Client: What is the target, and where is the binder meant to sit?

Consultant: It is an IraD/Gp25-like domain-containing protein from Tessaracoccus. The site is a mostly helical surface, with a loop and two strand arginines alongside.

Client: Here is the target sequence: MSIVSRPAPAQPVRAPRQALSLAGAVVETILGRRPLHQLRPHLSGHAFLSLARYVEDPHLRRAAIRRVRSQMPTERAVEASVTLDLDGRALTCVLRLDVRRGAWRCTHLTVLTPLGAVAA

And here is the starting minibinder, 90 residues long: GSFNEPDEVKGITFDELKFLRRVHKKMIKGFKKYMKWKEKNFDELTKGYSKEERKEAKKELKEMKKQSKIFKKNIKEDLKEIEERLKKLQ

Co-folded model of the target and the binder:
Amino acid sequence: MSIVSRPAPAQPVRAPRQALSLAGAVVETILGRRPLHQLRPHLSGHAFLSLARYVEDPHLRRAAIRRVRSQMPTERAVEASVTLDLDGRALTCVLRLDVRRGAWRCTHLTVLTPLGAVAA
Amino acid sequence: GSFNEPDEVKGITFDELKFLRRVHKKMIKGFKKYMKWKEKNFDELTKGYSKEERKEAKKELKEMKKQSKIFKKNIKEDLKEIEERLKKLQ
Repeated sequence: MSIVSRPAPAQPVRAPRQALSLAGAVVETILGRRPLHQLRPHLSGHAFLSLARYVEDPHLRRAAIRRVRSQMPTERAVEASVTLDLDGRALTCVLRLDVRRGAWRCTHLTVLTPLGAVAA
Repeated sequence: GSFNEPDEVKGITFDELKFLRRVHKKMIKGFKKYMKWKEKNFDELTKGYSKEERKEAKKELKEMKKQSKIFKKNIKEDLKEIEERLKKLQ
């Protein structure tokens, strides 16, 4: 019986767009294309610590965004995967975003390689 | 996100707080330099703009200056909270 029920309704364009825009901004910051200070209010303390650590890694600045994928595990959460191309290798930025009081925040951030998570 | 909120900072170590202190100080300095550079170089950055485009760019710069004051205040508040937490762990 697959779940024959209909897939979840299409997400409201504004909510997924706002979350995806934030996810993109986080990744742009990792790539050195956006100043870190613009992100501070949009991340939890733990996610911001991770972001600040990744920003200090100069290797990530050479990467290019290849693909963005996302899903909503709940109506109030987005899980985003941003595939990066770095020196012919694929890296994946995995982000969790949650809405609170009408505002989306990144609450988790990890960069994965084929060999495992980059420390942050 | 405030560093006074327990959920926001649970498990953040003393060394990690020192790192965050350094980052917040760097953000304040970098932001000041950026805003100063943007104001100083406004004419060059808008070279070739139409009259309407330049008027809109000026309006955007004024809004950025307003937002920069709020932003700096918030970052300084975060820094103060980090400093207070570091003192408690000392």

How do they meet?

Consultant: The binder's first helix lays Phe19, Leu20, Val23, His24, Met27 and Phe31 along a target surface that includes His37, Phe48, Leu49 and Ala52. From its second helix, Phe71 touches target His37, while Ile75 and Asp78 meet target Arg40. Its N-terminal loop runs past target Gly45 and His46. All structures and effects on binding here are computed predictions, not measurements.

Client: Is it correct to say that the p.Phe19Tyr design outperforms the start, our first baseline?

Consultant: No, it is predicted to underperform. Binder Phe19, in the first helix, rests against target Leu49, Ala52, Arg53 and Glu56. With tyrosine, no reliable binding arrangement emerges. The added hydroxyl may be hard to accommodate in that snug spot.

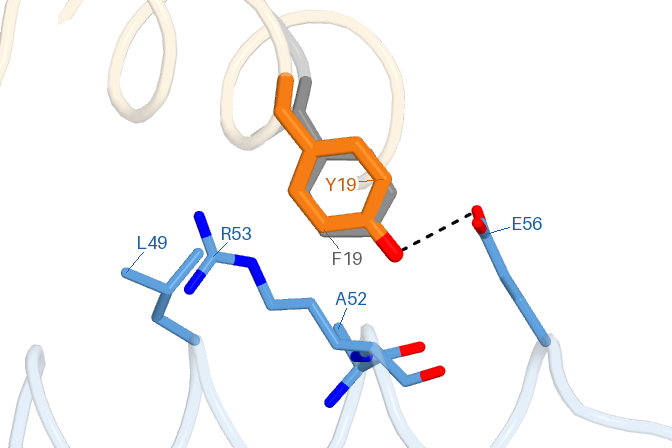
The p.Phe19Tyr mutation, with the old side chain gray, the new one orange, and target Leu49, Ala52, Arg53 and Glu56 blue. Only one of the repeated predictions is pictured each time, with dashes for its possible hydrogen bonds; only those that persist from model to model count as bonds in the text.

Client: Pick the word for binding with p.Asn4Phe: stronger or weaker?

Consultant: Stronger, by a large predicted margin. Asn4, in the binder's loop, has no steady partner, whereas phenylalanine lies against target Gly45. Glycine leaves its backbone exposed, which plausibly suits a flat ring. The loop also gains contacts with target Pro41, Arg100 and Arg105, while giving up two polar links. This becomes the baseline.

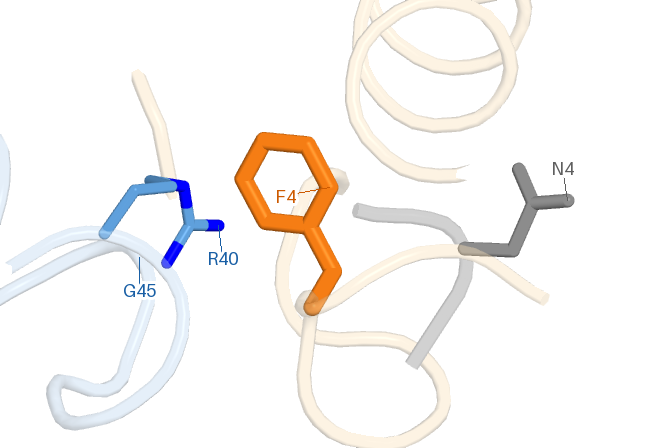
The p.Asn4Phe mutation near target Arg40 and Gly45, with the old binder laid onto the new pose.

Client: If the baseline acquires p.Ile12Phe, which direction does binding move?

Consultant: Upward, the prediction says. Ile12, in the binder's loop, touches only target His46. Phenylalanine reaches Gly45 and Leu49 as well, so its broader face probably covers this patch better. The mutation joins Phe4 in the baseline.

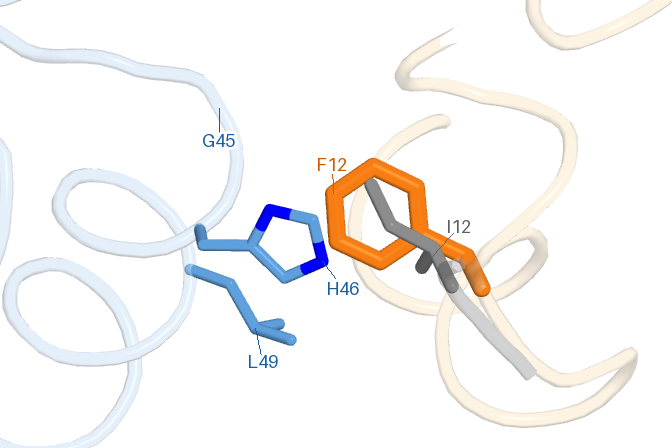
The p.Ile12Phe mutation beside target Gly45, His46 and Leu49.

Client: Is binding preserved with p.Phe4His?

Consultant: No, predicted binding is sharply reduced. Histidine leaves target Gly45 and hydrogen bonds to Arg105 and the Pro41 backbone, while binder Phe3 loses its hold on both of those residues. The new polar bonds apparently do not repay the lost packing.

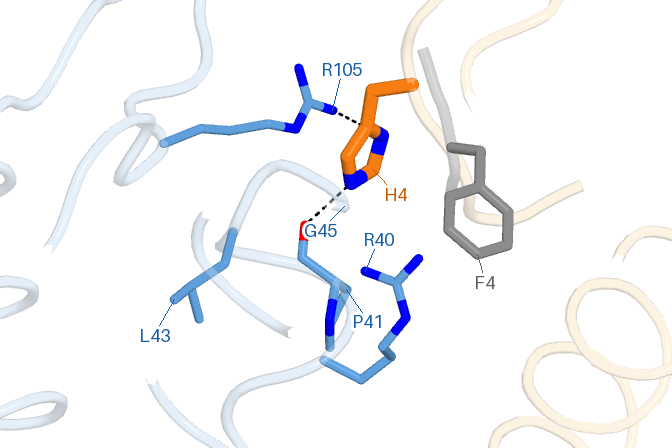
The p.Phe4His mutation among target Arg40, Pro41, Gly45 and Arg105.

Client: Would p.Phe3Asn with p.Glu5Asp hurt the binder's grip?

Consultant: No, binding is expected to hold steady. In the binder's loop, Asn3 still touches target Arg40 and Pro41, though its backbone bond to Arg105 goes. Asp5 keeps the salt bridges to target Arg100 and Arg105, suggesting that a shorter acid suffices. Neither mutation is carried forward.

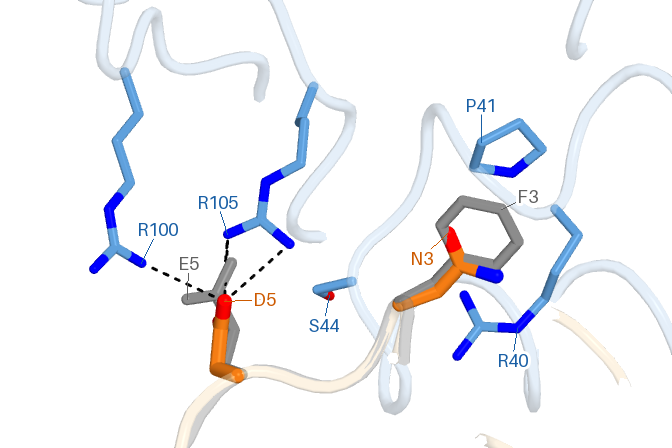
The p.Phe3Asn and p.Glu5Asp mutations near target Arg40, Pro41, Arg100 and Arg105.

Client: Is p.Phe4Leu likely to make the binder stickier?

Consultant: No, it is predicted to be less sticky. Leucine only grazes target Arg40 and Gly45, where phenylalanine sits firmly on the glycine. Hydrophobicity alone seems insufficient, perhaps because a branched side chain cannot lie flat like a ring.

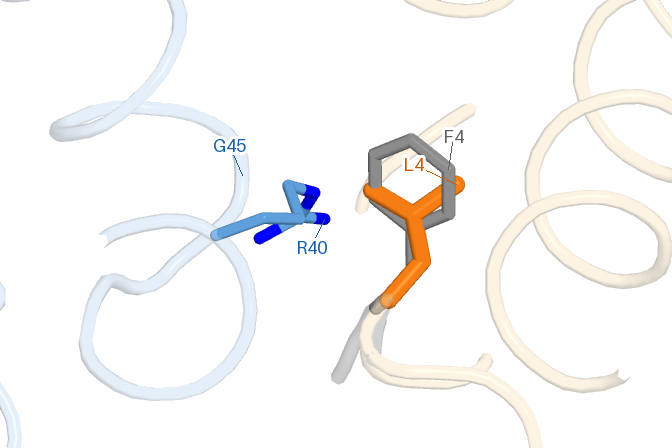
The p.Phe4Leu mutation beside target Arg40 and Gly45.

Client: Is it fair to say that p.Glu8Gln outperforms the baseline?

Consultant: No, it underperforms in the prediction. Glu8, in the binder's loop, nestles against target Ser44, Gly45 and His46, hydrogen bonding to the last two. Glutamine keeps only the bond to the Gly45 backbone. A charged carboxylate is probably the better acceptor for these closely spaced donors.

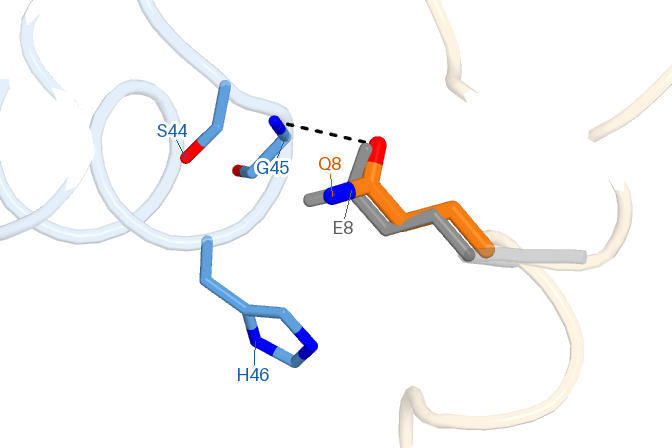
The p.Glu8Gln mutation beside target Ser44, Gly45 and His46.

Client: Stronger or weaker for p.Phe4Trp together with p.Leu20Asp?

Consultant: Much weaker, as modelled, with no dependable placement on the target. In the baseline, binder Phe4 covers target Gly45, and Leu20 in the first helix meets target Phe48 and Leu49. Burying a charge against those hydrophobic residues could be costly, but this pair alone cannot assign the blame.

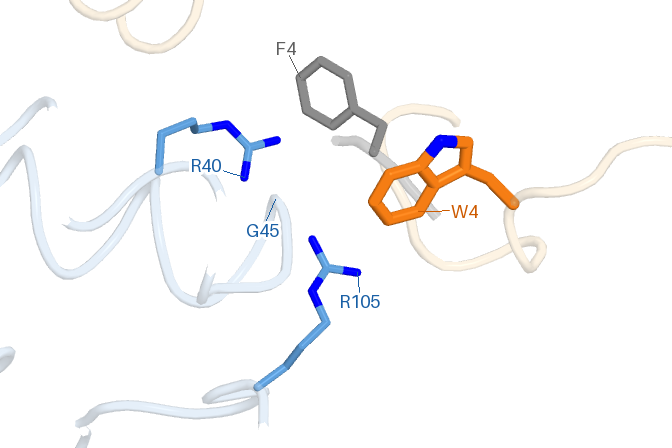
The p.Phe4Trp mutation near target Arg40, Gly45 and Arg105, with the variant laid onto the earlier design's pose.

Client: Suppose the baseline takes on p.Phe12Ile and p.Phe31Trp. Which way does binding go?

Consultant: Downward, by prediction. Back as isoleucine, binder position 12 loses target Gly45 and Leu49 and hardly reaches His46. Trp31, in the first helix, touches target His37 as phenylalanine does. The decline fits the earlier preference for Phe12, although tryptophan's share is unknown.

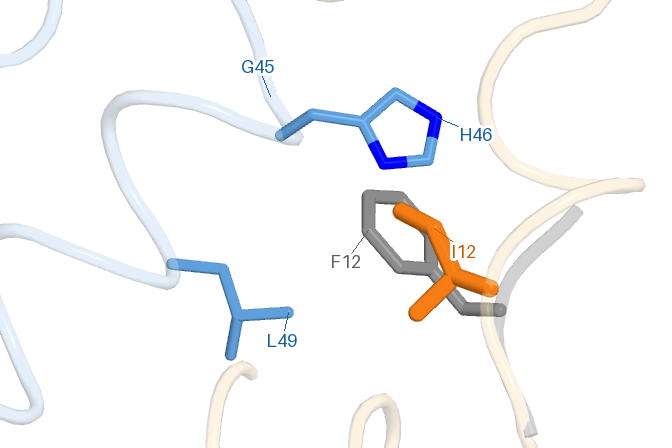
The p.Phe12Ile mutation beside target Gly45, His46 and Leu49.

Client: Does p.Phe31Ile preserve binding?

Consultant: Yes, predicted binding is essentially preserved. Isoleucine still leans on target His37, so that contact does not appear to need an aromatic ring. The baseline keeps Phe31.

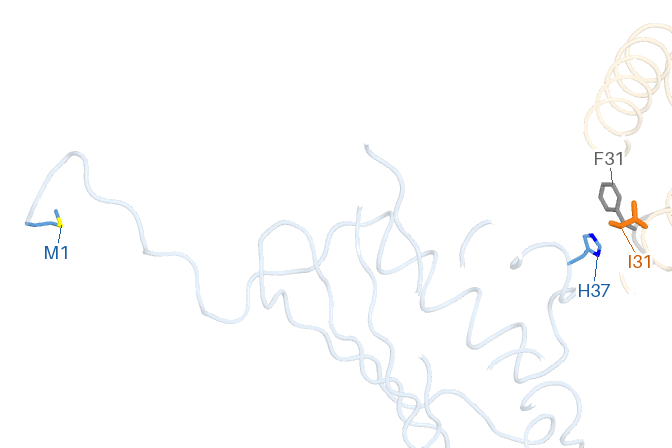
The p.Phe31Ile mutation with target Met1 and His37.

Client: Would p.Phe4Trp by itself loosen the grip?

Consultant: No, modelled binding holds steady, and the baseline stays. Tryptophan retains target Gly45 and adds Arg40, though binder Phe3 and Glu8 lose some hydrogen bonds. Another large aromatic seems acceptable here, which points to p.Leu20Asp as the main problem in the earlier pair.

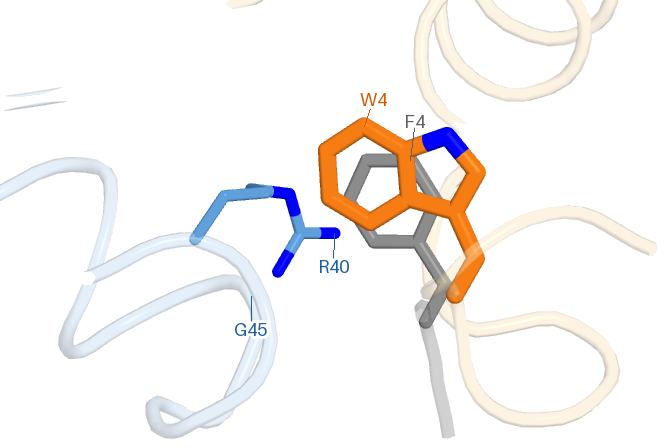
The p.Phe4Trp mutation beside target Arg40 and Gly45.

Client: Are p.Phe12Trp and p.Leu20Arg together likely to make it stickier?

Consultant: No, the prediction is far less sticky, and the complex is too uncertain to read contacts from. Tryptophan might crowd the place Phe12 occupies on target Gly45, His46 and Leu49, while arginine brings charge to where Leu20 meets target Phe48 and Leu49. Either or both could be responsible.

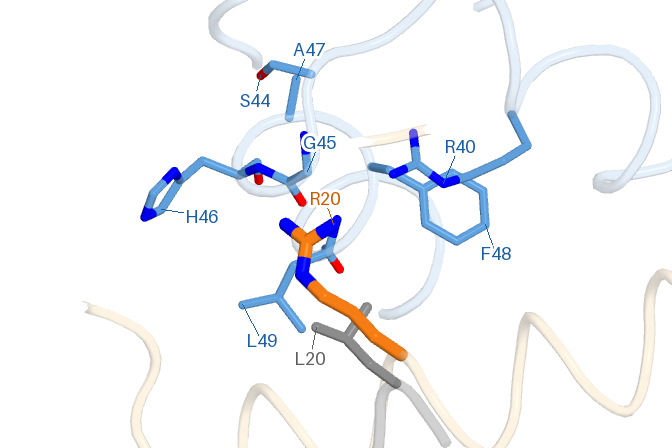
The p.Leu20Arg mutation near target His46, Phe48 and Leu49, with the variant laid onto the earlier design's pose.

Client: Is it correct that p.Phe4Asp beats the baseline?

Consultant: No, it is computed to fall short. Aspartate trades the contact with target Gly45 for salt bridges to Arg100 and Arg105, and binder Phe3 slips from its usual partners onto Gly45. As with histidine, polar links seem a poor substitute for a large hydrophobic ring.

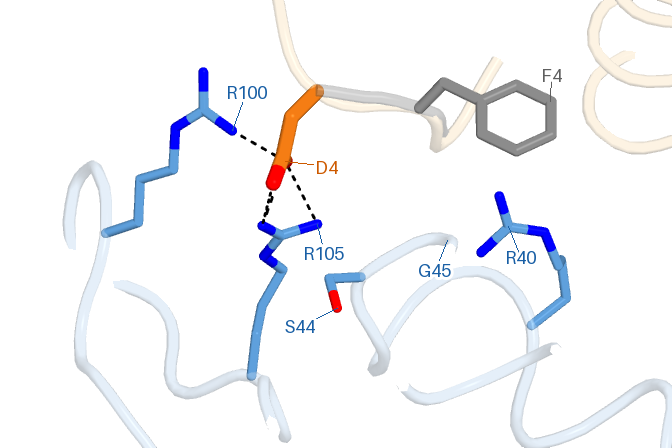
The p.Phe4Asp mutation among target Arg40, Gly45, Arg100 and Arg105.

Client: Which word fits p.Asp78Trp, stronger or weaker?

Consultant: Weaker, and the predicted drop is large. Asp78, in the binder's second helix, forms a salt bridge with target Arg40, which tryptophan merely brushes. Binder Phe4 and Glu8 also stop packing against target Gly45. The charge pair may help seat the wider interface.

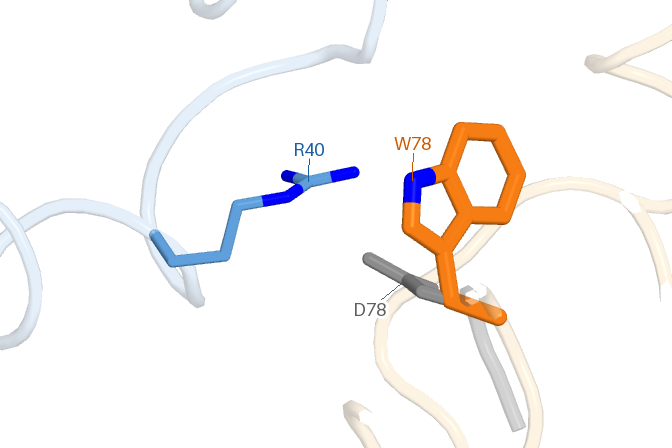
The p.Asp78Trp mutation beside target Arg40.

Client: Where would binding move with p.Phe12Tyr plus p.Met27Ala?

Consultant: Steeply downward, in the prediction. Binder Tyr12 keeps phenylalanine's contacts and adds a hydrogen bond to the backbone of target His46. Met27, in the first helix, spans target Leu36, His37, Arg40 and Phe48, but alanine reaches only His37. The resulting gap is a plausible cause, though neither mutation appears alone.

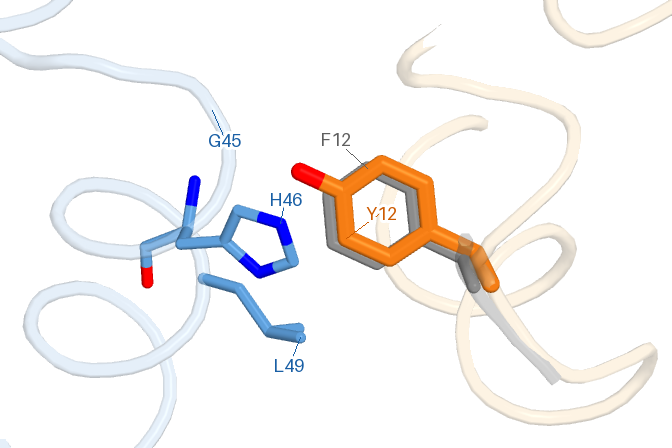
The p.Phe12Tyr mutation beside target Gly45, His46 and Leu49.

Client: Is binding preserved when p.Phe31Ile comes with p.Phe71Asn?

Consultant: Preserved and improved, as modelled. Binder Ile31 stays against target His37. In the second helix, Phe71 touches target His37 and Pro41; asparagine keeps Pro41 and hydrogen bonds to the His37 backbone. Since p.Phe31Ile alone is neutral, Asn71 probably supplies the gain, at least in this pairing. Both enter the baseline.

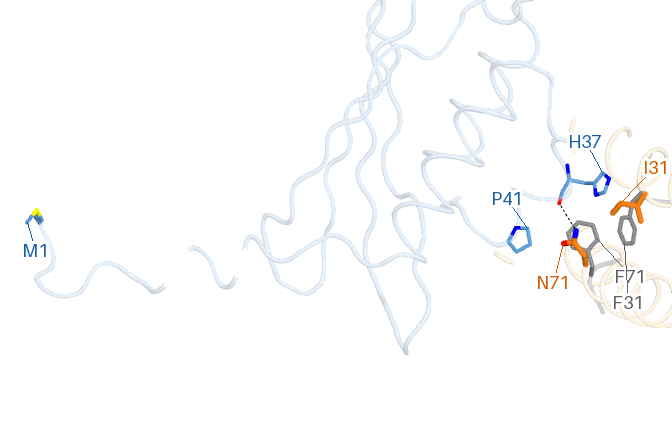
The p.Phe71Asn and p.Phe31Ile mutations with target Met1, His37 and Pro41.

Client: Would p.Phe3Leu with p.Asp78Arg hurt the grip?

Consultant: Yes, it is predicted to weaken greatly, and the binder shifts on the target. Leu3 loses the loop's contacts at that position with target Arg40, Pro41 and Arg105. Binder Arg78 scarcely meets target Arg40, replacing a salt bridge with like charges. Repulsion is a reasonable suspect, but the two effects cannot be separated.

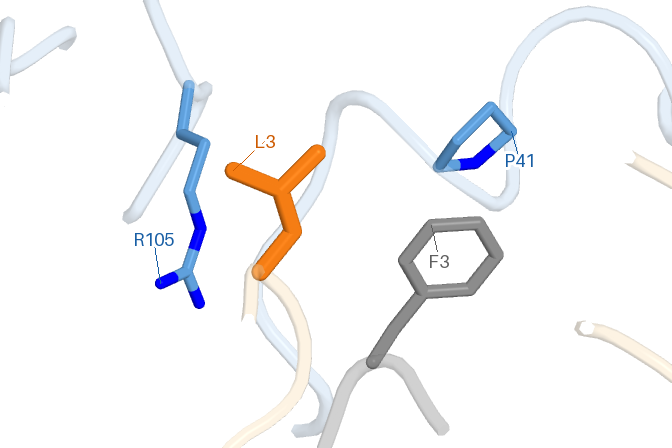
The p.Phe3Leu mutation near target Pro41 and Arg105, with the old binder laid onto the new pose.

Client: Is p.Glu8Arg likely to make the binder stickier?

Consultant: No, it is expected to be less sticky. Binder Glu8 hydrogen bonds to the backbone of target Gly45 and His46, whereas arginine finds no lasting partner, and binder Phe3 and Glu5 lose contacts too. Together with the glutamine design, this suggests that the spot favors an acid.

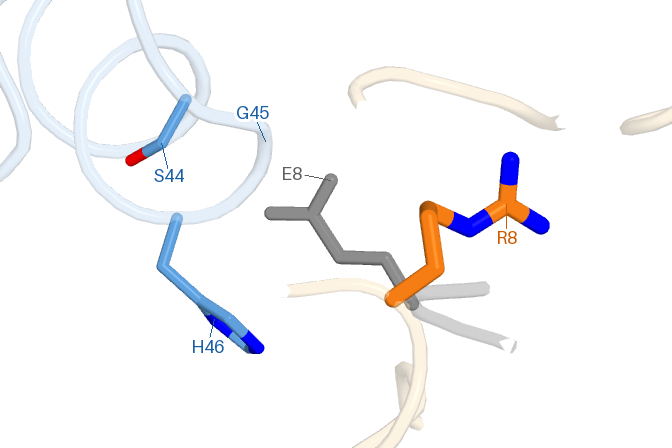
The p.Glu8Arg mutation beside target Ser44, Gly45 and His46.

Client: Which design comes out best overall?

Consultant: The one carrying p.Asn4Phe, p.Ile12Phe, p.Phe31Ile and p.Phe71Asn. Its predicted binding is far better than the start's, and its interface is modelled with confidence. Its sequence is: GSFFEPDEVKGFTFDELKFLRRVHKKMIKGIKKYMKWKEKNFDELTKGYSKEERKEAKKELKEMKKQSKINKKNIKEDLKEIEERLKKLQ

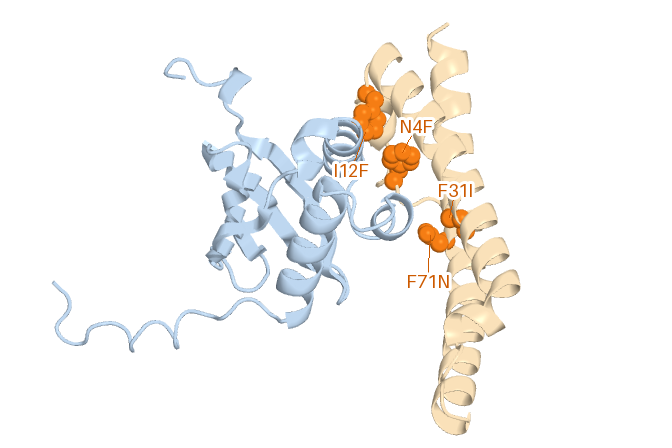
The whole final complex, with the target pale blue, the binder pale orange, and side chains that differ from the start as orange spheres.

Client: So what does this target want from a binder?

Consultant: In the binder's loop, the predictions favor phenylalanine or tryptophan at position 4, over target Gly45, and phenylalanine at 12, across target Gly45, His46 and Leu49. They favor glutamate at 8 for its bonds to the target backbone. Positions 3 and 5 look more forgiving, with either acid at 5 reaching target Arg100 and Arg105.

Along the first helix, they favor a hydrophobic face of Phe19, Leu20 and Met27 around target Phe48 and Leu49, with isoleucine or phenylalanine at 31. On the second, they favor Asn71 at the backbone of target His37, and Asp78 opposite target Arg40.

They argue against polar residues or leucine at binder position 4, glutamine or arginine at 8, tyrosine at 19, and giving up the acid at 78. Charge at 20 and alanine at 27 also look best avoided, although that evidence comes from paired mutations.